Arginine is the signature residue of this site on the ribonuclease P protein component from Gammaproteobacteria, appearing in its strands, loops and helices alike. The protein partners a catalytic RNA that trims the 5′ leader from precursor tRNA.

Target sequence: MARFTRRARLSKPGDFDTAFERGRRIQERHLTAIVVANALGHPRLGLAIARKSVALATQRNRIKRVIRESFRMHQHELGALDIVILARPGCAHAGAAGLNRSLERLWSRIAALSASSSSA

Starting binder, a nanobody (VHH): EVQLVESGGGLVQPGGSLRLSCAASGFTITDYFMSWVRQAPGKGLEWIGEIDPGGDTEYNPSLKSLVTISRDNSKNTLYLQMNSLRAEDTATYYCTADLAEDSIVGVPGDYWGQGTTVTVSS

Predicted complex (target, then binder):
């Protein structure tokens, strides 16, 4: 099935800085995606689930797991994009079902944004 | 310029009800997510709920039975109705707007009002 490998992860601070400086924001219930094109031919996922948005480490880890699993299942739809997911206020109160609904909408909008840019 | 101005705070007895207002200017409230957040004295921020551009609301589950978010689009104003107030609901209440949709990162996206204070006391 689909894999979430090291090459699909944003892990370096410089990659996050590039996304934060040049990325486009897409906002959904509970989550914001920041999206920037990459030259890698596949999507990468970064997670910036801040303590100020989600105070408990156990909740941050839970939210990260839900996001990674959703990305793993949808990554083939997303194009050559670096994607950083941030928690919006209230994210800690969302269960897995609510988070997954928000992620489904995010991936759909990210895919549509990529397709729109390529149709010049 | 973007402004959010909360009002309607004050002293209220336990068990009472209160409606807070957030008058917005510089943007149309139906284009963006808007939220209510509170901060009790000496505590961190607590999210109350939000309303999406389509008008659908989401609430902190622990407060869901006590609060209602609504808006009057003709007045560009967001509301927070609070019922059955208790001493622990004493806080400064903030209206927030997330204006960063489709913007380039690095442009200010979160706007906050100055807050309105609610004190629940006998």
């Amino acid at each position: 099935m689909a894999r979430f490998t090291r090459r699909a992860r944003l892990s370096k601070p410089g990659d996050f800085d590039t996304a934060f400086e040049r990325g486009r924001r897409i906002q959904e219930r509970h989550l914001t995606a920041i999206v920037v094109a990459n030259a890698l031919g596949h999507p990468r996922l970064g997670l910036a689930i801040a303590r100020k948005s989600v105070a408990l480490a156990t909740q941050r880890n839970r939210i990260k797991r839900v996001i990674r699993e959703s990305f793993r299942m949808h990554q083939h739809e997303l194009g050559a994009l670096d994607i950083v997911i941030l928690a919006r206020p209230g994210c800690a109160h969302a269960g897995a079902a609510g988070l997954n609904r928000s992620l489904e909408r995010l991936w759909s909008r990210i895919a549509a944004l990529s397709a729109s840019s390529s149709s010049a | 310029e973007v402004q959010l101005v909360e009002s309607g705070g004050g002293l209220v007895q336990p068990g009472g009800s209160l409606r807070l207002s957030c008058a917005a200017s510089g943007f149309t409230i139906t284009d963006y997510f808007m939220s209510w957040v509170r901060q009790a004295p000496g505590k961190g921020l607590e999210w109350i709920g939000e309303i999406d551009p389509g008008g659908d609301t989401e609430y902190n589950p622990s407060l869901k039975s006590l609060v209602t978010i609504s808006r009057d689009n003709s007045k560009n104003t967001l509301y927070l109705q609070m019922n059955s107030l208790r001493a622990e609901d004493t806080a400064t209440y903030y209206c927030t707007a997330d204006l960063a949709e489709d913007s380039i990162v690095g442009v200010p996206g979160d706007y906050w009002g100055q807050g309105t204070t609610v004190t629940v006391s006998s």

Residues are numbered sequentially along each chain, not by an antibody scheme. All structures and binding effects described here are model predictions, and experiments might show otherwise. Each variant is made from, and compared with, the best design so far, called the baseline. The first baseline is the starting nanobody, which cannot be placed on the target with confidence.

## Variant 1: G109Y

With G109Y, predicted binding goes up sharply. The glycine in CDR3 has no reliable contacts to compare, but the variant adopts a defined pose in which its Tyr109 lies against the target's strand residues Arg25 and Gln27. An aromatic ring offers a broad face to such long side chains, and replacing glycine also restricts the loop backbone, so either effect may contribute. G109Y is carried forward.

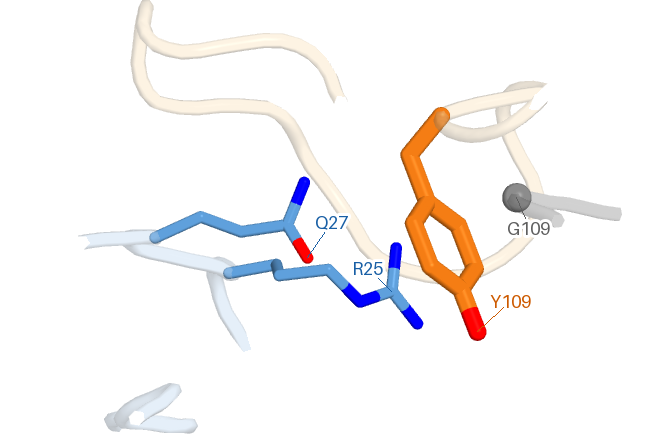
G109Y, with the old residue in gray, the new side chain in orange and target Arg25 and Gln27 in blue. In every panel, a dashed line is a polar contact in that particular model; the description keeps to bonds found in a majority of the models.

## Variant 2: S103D

Modelled binding to the target, given S103D, drops steeply. In the baseline, Ser103 of CDR3 forms a backbone-to-backbone hydrogen bond with target Arg25, whereas the aspartate variant has no dependable placement. Although an acid might seem suited to an arginine-rich surface, it may disturb the loop geometry that this main-chain pairing needs. Ser103 stays.

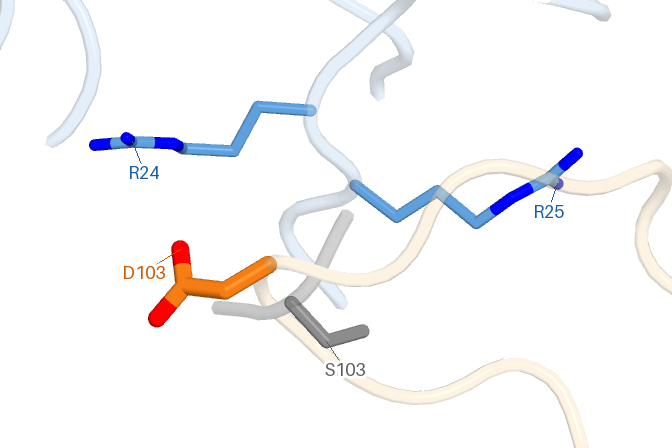
S103D beside target Arg24 and Arg25.

## Variant 3: Y109V

Relative to the baseline, Y109V is predicted to be highly detrimental to binding. The ring that rests on target Arg25 and Gln27 is removed, and the pose becomes uncertain again. Valine also restricts the backbone more than glycine does, which suggests that stiffening alone does not account for the benefit of tyrosine. Tyr109 is retained.

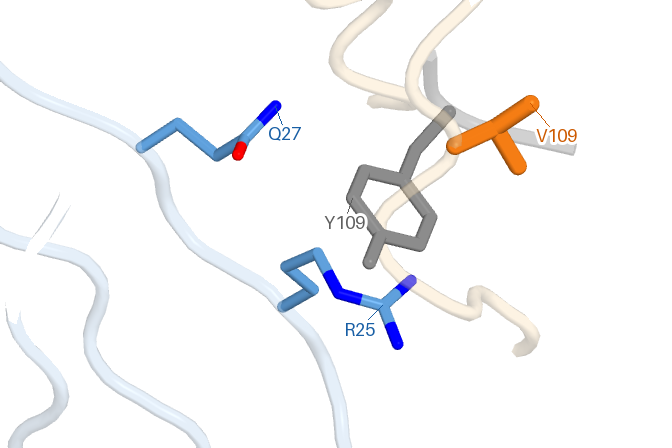
Y109V laid onto the baseline pose, with target Arg25 and Gln27.

## Variant 4: Y109I

The expected effect of Y109I on affinity is strongly detrimental. Isoleucine is larger than valine, yet putting it in place of the tyrosine that meets target Arg25 and Gln27 likewise leaves no reliable complex. Hydrophobic bulk appears to be a poor substitute for the flat shape, reach or hydroxyl group of tyrosine. The baseline is unchanged.

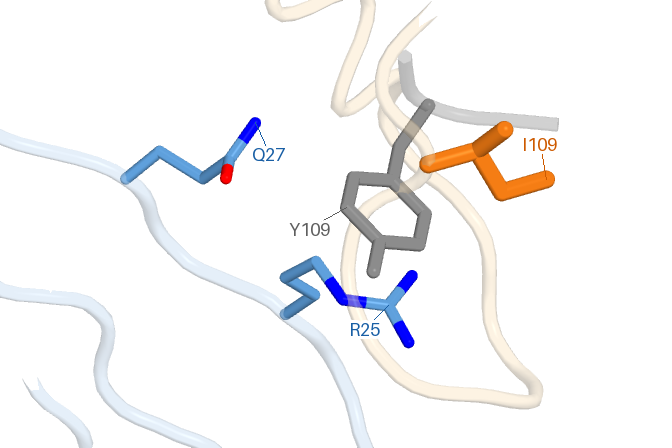
Y109I superimposed on the baseline pose near target Arg25 and Gln27.

## Variant 5: D102E

With D102E, computed binding goes down by a wide margin. Asp102 of CDR3 forms a salt bridge with target Arg24 and sits against both that residue and Ile26. Glutamate makes no lasting contact, and binder Val105 also loses its contact with target Arg22. Since the charge is conserved, the extra methylene probably puts the carboxylate out of position. Asp102 is kept.

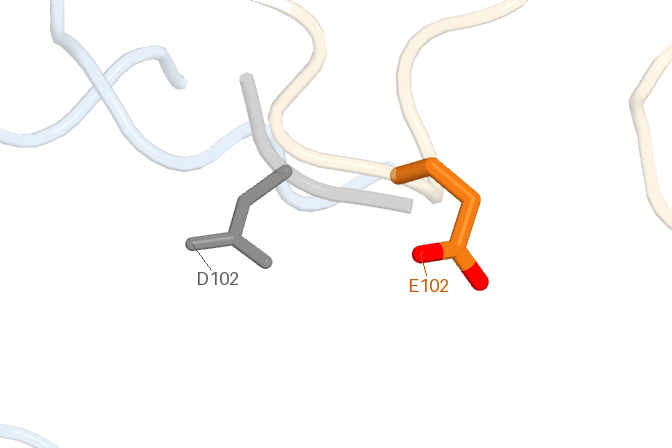
D102E with the old binder laid onto the new pose, where no target residue is near enough to be drawn.

## Variant 6: D102Y

Given D102Y, binding is predicted to drop. Tyrosine finds no stable partner to replace the aspartate's contacts with target Arg24 and Ile26, and other CDR3 contacts rearrange. Binder Asp98 stops resting against target Arg88, while binder Leu99 and Ala100 lose their backbone hydrogen bonds to target Gln27 and Arg109, respectively. In exchange, Asp98 hydrogen-bonds to Gln27 and Ala100 settles against it. These gains may soften the loss, but the mutation is not adopted.

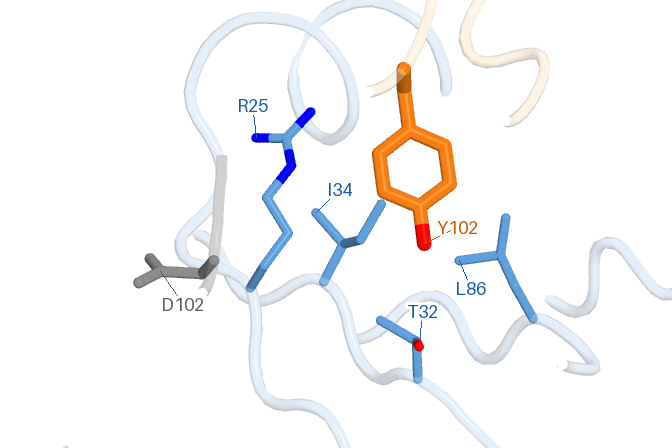
D102Y with the old binder laid onto the new pose, showing target Arg25, Thr32, Ile34 and Leu86.

## Variant 7: F33V

Compared with the baseline, F33V is expected to be very damaging to binding. Phe33 of CDR1 nestles against target Glu28, Arg29 and Arg88, and with valine the nanobody can no longer be positioned reliably. The ring plausibly fills the space among the aliphatic stems of these charged residues, which a short, branched side chain cannot span. Phe33 remains.

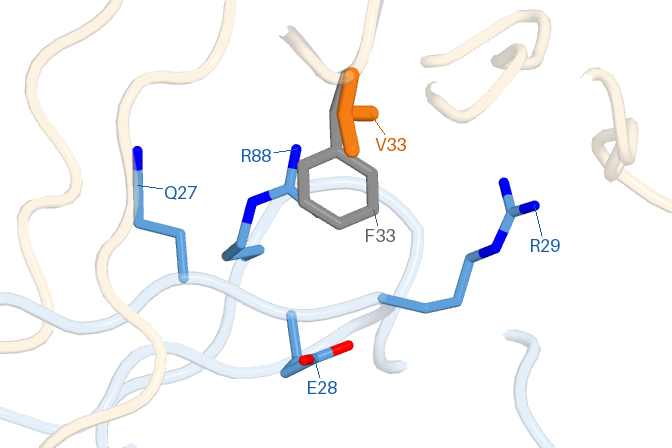
F33V placed on the baseline pose, with target Gln27, Glu28, Arg29 and Arg88.

## Variant 8: L99K

The predicted effect of L99K on affinity is beneficial. Leucine and lysine at this CDR3 position both make a backbone hydrogen bond to target Gln27. The difference appears in CDR2, where binder Glu58 comes to rest against target His30. The local contacts do not explain why lysine is preferred near so basic a surface, and the benefit may be indirect. L99K joins G109Y in the baseline.

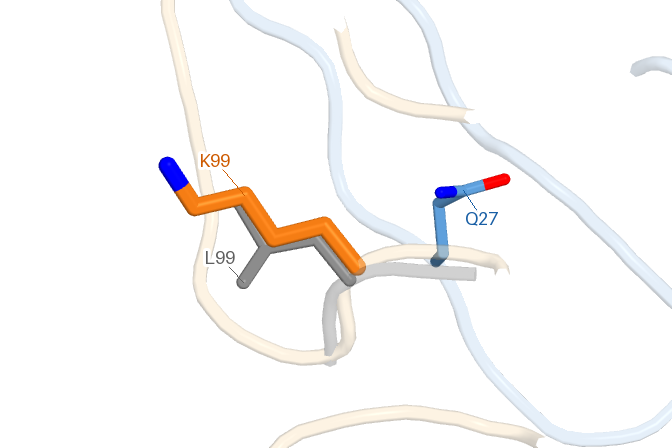
L99K next to target Gln27.

## Variant 9: Y109V with Lys99 present

With Y109V on the G109Y/L99K baseline, predicted binding goes down. Valine keeps the contact with target Arg25 but loses the one with Gln27, and binder Asp102 switches its salt bridge from target Arg24 to target Arg109. The penalty is milder than in variant 3 and a defined pose survives, suggesting that Lys99 makes the interface more tolerant. Tyrosine is still preferred and is kept.

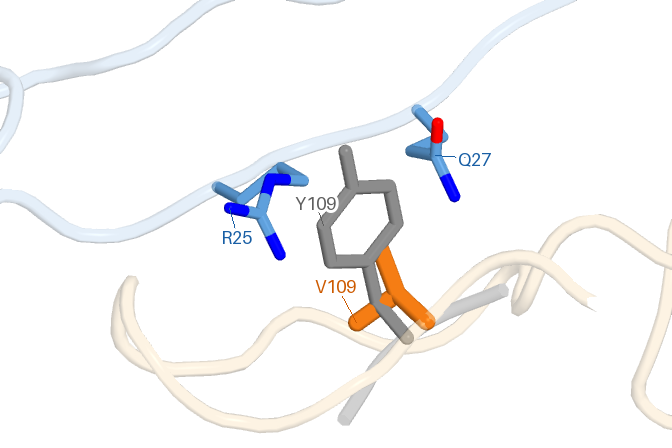
Y109V in the Lys99 background, with target Arg25 and Gln27.

## Variant 10: D56W

Modelled binding falls when D56W is introduced. Asp56 of CDR2 engages target Arg29 through a backbone hydrogen bond and a salt bridge. Tryptophan preserves only the backbone bond, and binder Glu58 no longer lies against target His30. The charge pairing therefore seems to add something that a large ring does not replace. Asp56 stays.

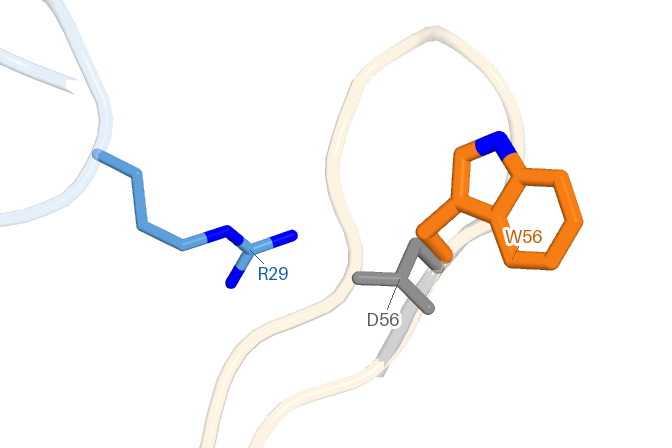
D56W alongside target Arg29.

## Variant 11: K99N

Relative to the baseline, K99N is predicted to be detrimental to binding. The backbone hydrogen bond from this CDR3 position moves from target Gln27 to Arg25. Binder Asp102 leaves target Ile26 and trades its salt bridge with Arg24 for one with target Arg109, while the contact between binder Glu58 and target His30 is lost. Together these changes suggest that CDR3 slips along the target strand. Lys99 is retained.

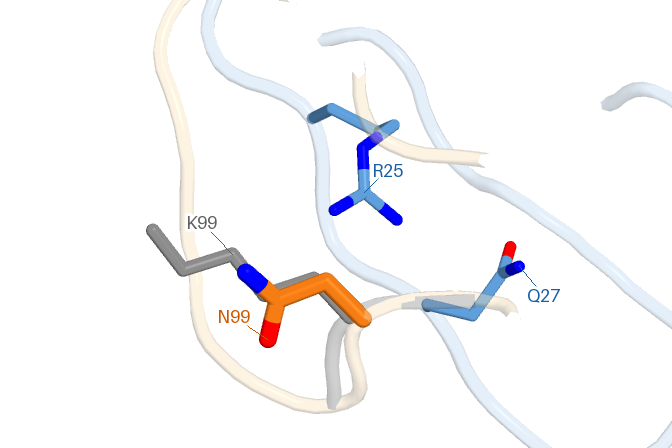
K99N with target Arg25 and Gln27.

## Variant 12: D102Q

The computed effect of D102Q on affinity is severely detrimental. Where aspartate pairs with target Arg24 and leans on Ile26, neutral glutamine only grazes these residues and target Arg25, Arg109 and Leu113. Binder Val105 loses contact with target Glu21 and Arg22, and a new contact between binder Glu50 and target Arg29 does not compensate. Taken with the glutamate and tyrosine variants, this implies that position 102 needs both a short side chain and a negative charge. The mutation is discarded.

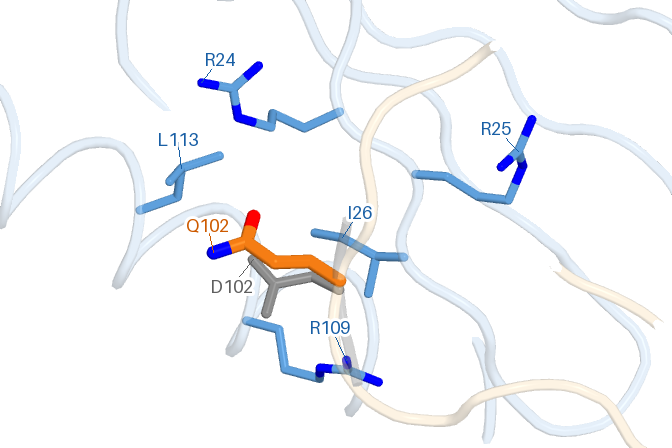
D102Q among target Arg24, Arg25, Ile26, Arg109 and Leu113.

## Variant 13: F33G

With F33G, expected binding goes down sharply. Glycine removes the whole CDR1 side chain that meets target Glu28, Arg29 and Arg88, and no trustworthy pose remains, even with Lys99 present. As with valine, the likely cause is unfilled space within the interface, although added flexibility could also contribute. The baseline keeps Phe33.

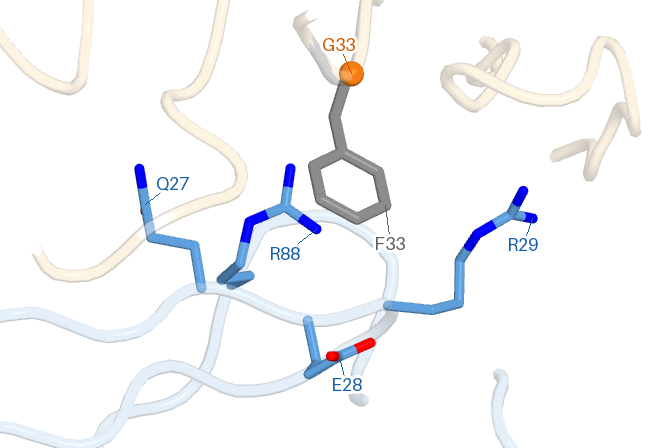
F33G overlaid on the baseline pose, with target Gln27, Glu28, Arg29 and Arg88.

## Variant 14: E50Y

Predicted binding, given E50Y, drops heavily. Glu50 of CDR2 forms salt bridges with target Arg29 and Arg88, linking separate loops of the target, whereas the tyrosine variant has no well-defined placement. Loss of the charge, crowding by the ring or both could be responsible. Glu50 is left in place.

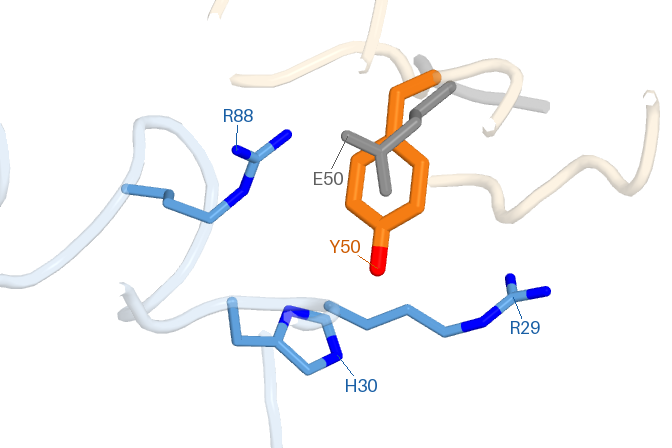
E50Y near target Arg29, His30 and Arg88.

## Variant 15: I104P

Relative to the baseline, I104P is predicted to be beneficial for binding. Ile104 of CDR3 only brushes target Gly23 and Arg24, whereas proline sits against Arg24. Binder Val105 also gains contact with that arginine, while binder Asp102 gives up its close packing there but keeps the salt bridge. Proline may hold the loop in a bend that suits this end of the target strand. I104P is carried forward.

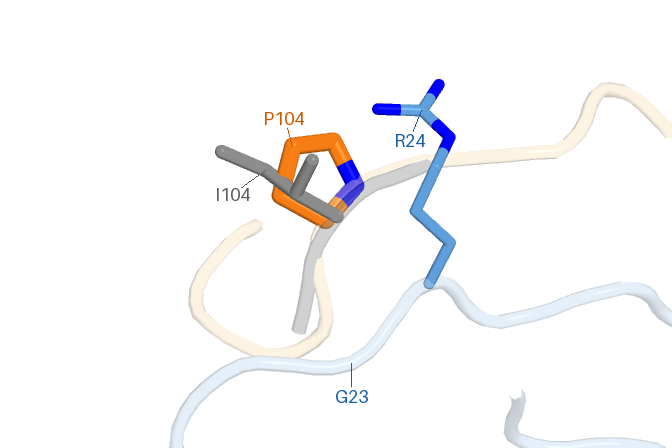
I104P beside target Gly23 and Arg24.

## The best design and what the target favors

The best design overall is G109Y/L99K/I104P. Its predicted binding is far better than that of the starting nanobody, and its interface is modelled with confidence.

Final sequence: EVQLVESGGGLVQPGGSLRLSCAASGFTITDYFMSWVRQAPGKGLEWIGEIDPGGDTEYNPSLKSLVTISRDNSKNTLYLQMNSLRAEDTATYYCTADKAEDSPVGVPYDYWGQGTTVTVSS

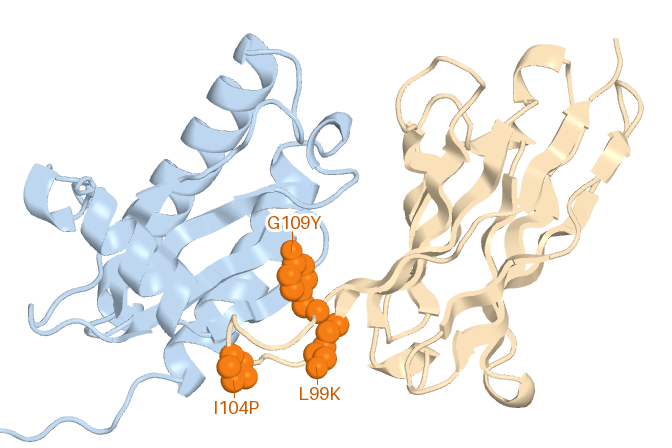
The whole final complex, with the target in pale blue, the binder in pale orange and the G109Y/L99K/I104P side chains as orange spheres.

The predictions favor a binder that meets the target's arginines with precisely placed acids. Binder Glu50, Asp52, Asp56 and Glu58 form salt bridges with target Arg29, binder Glu50 and Asp98 with target Arg88, and binder Asp102 with target Arg24. The variants support keeping the acids at positions 50, 56 and 102, with aspartate specifically at 102, while the others are untested. Aromatic side chains are favored at binder position 33, against target Gln27, Glu28, Arg29 and Arg88, and at binder position 109, which rests on target Arg25 in the final complex.

CDR3 also binds through its main chain, with Lys99, Ala100, Ser103 and Val105 hydrogen-bonding to target Gln27, Arg109, Arg25 and Gly23, respectively. Here the predictions prefer lysine at 99, serine at 103 and proline at 104, probably for their influence on loop shape. Binder Val105 additionally covers target Glu21 through Arg24 and Ile34. In the nanobody framework, Trp47 meets target Pro89, Gly90 and His93, and Pro61 also touches His93, although no variant mutates Val105, Trp47 or Pro61.

The changes to avoid, according to these predictions, are replacing the aromatic residues at 33 and 109 with smaller side chains, exchanging salt-bridging acids for neutral or bulky ones, and lengthening Asp102. Aspartate at 103 is also disfavored, so even on this basic surface, negative charge appears to help only where the geometry suits it.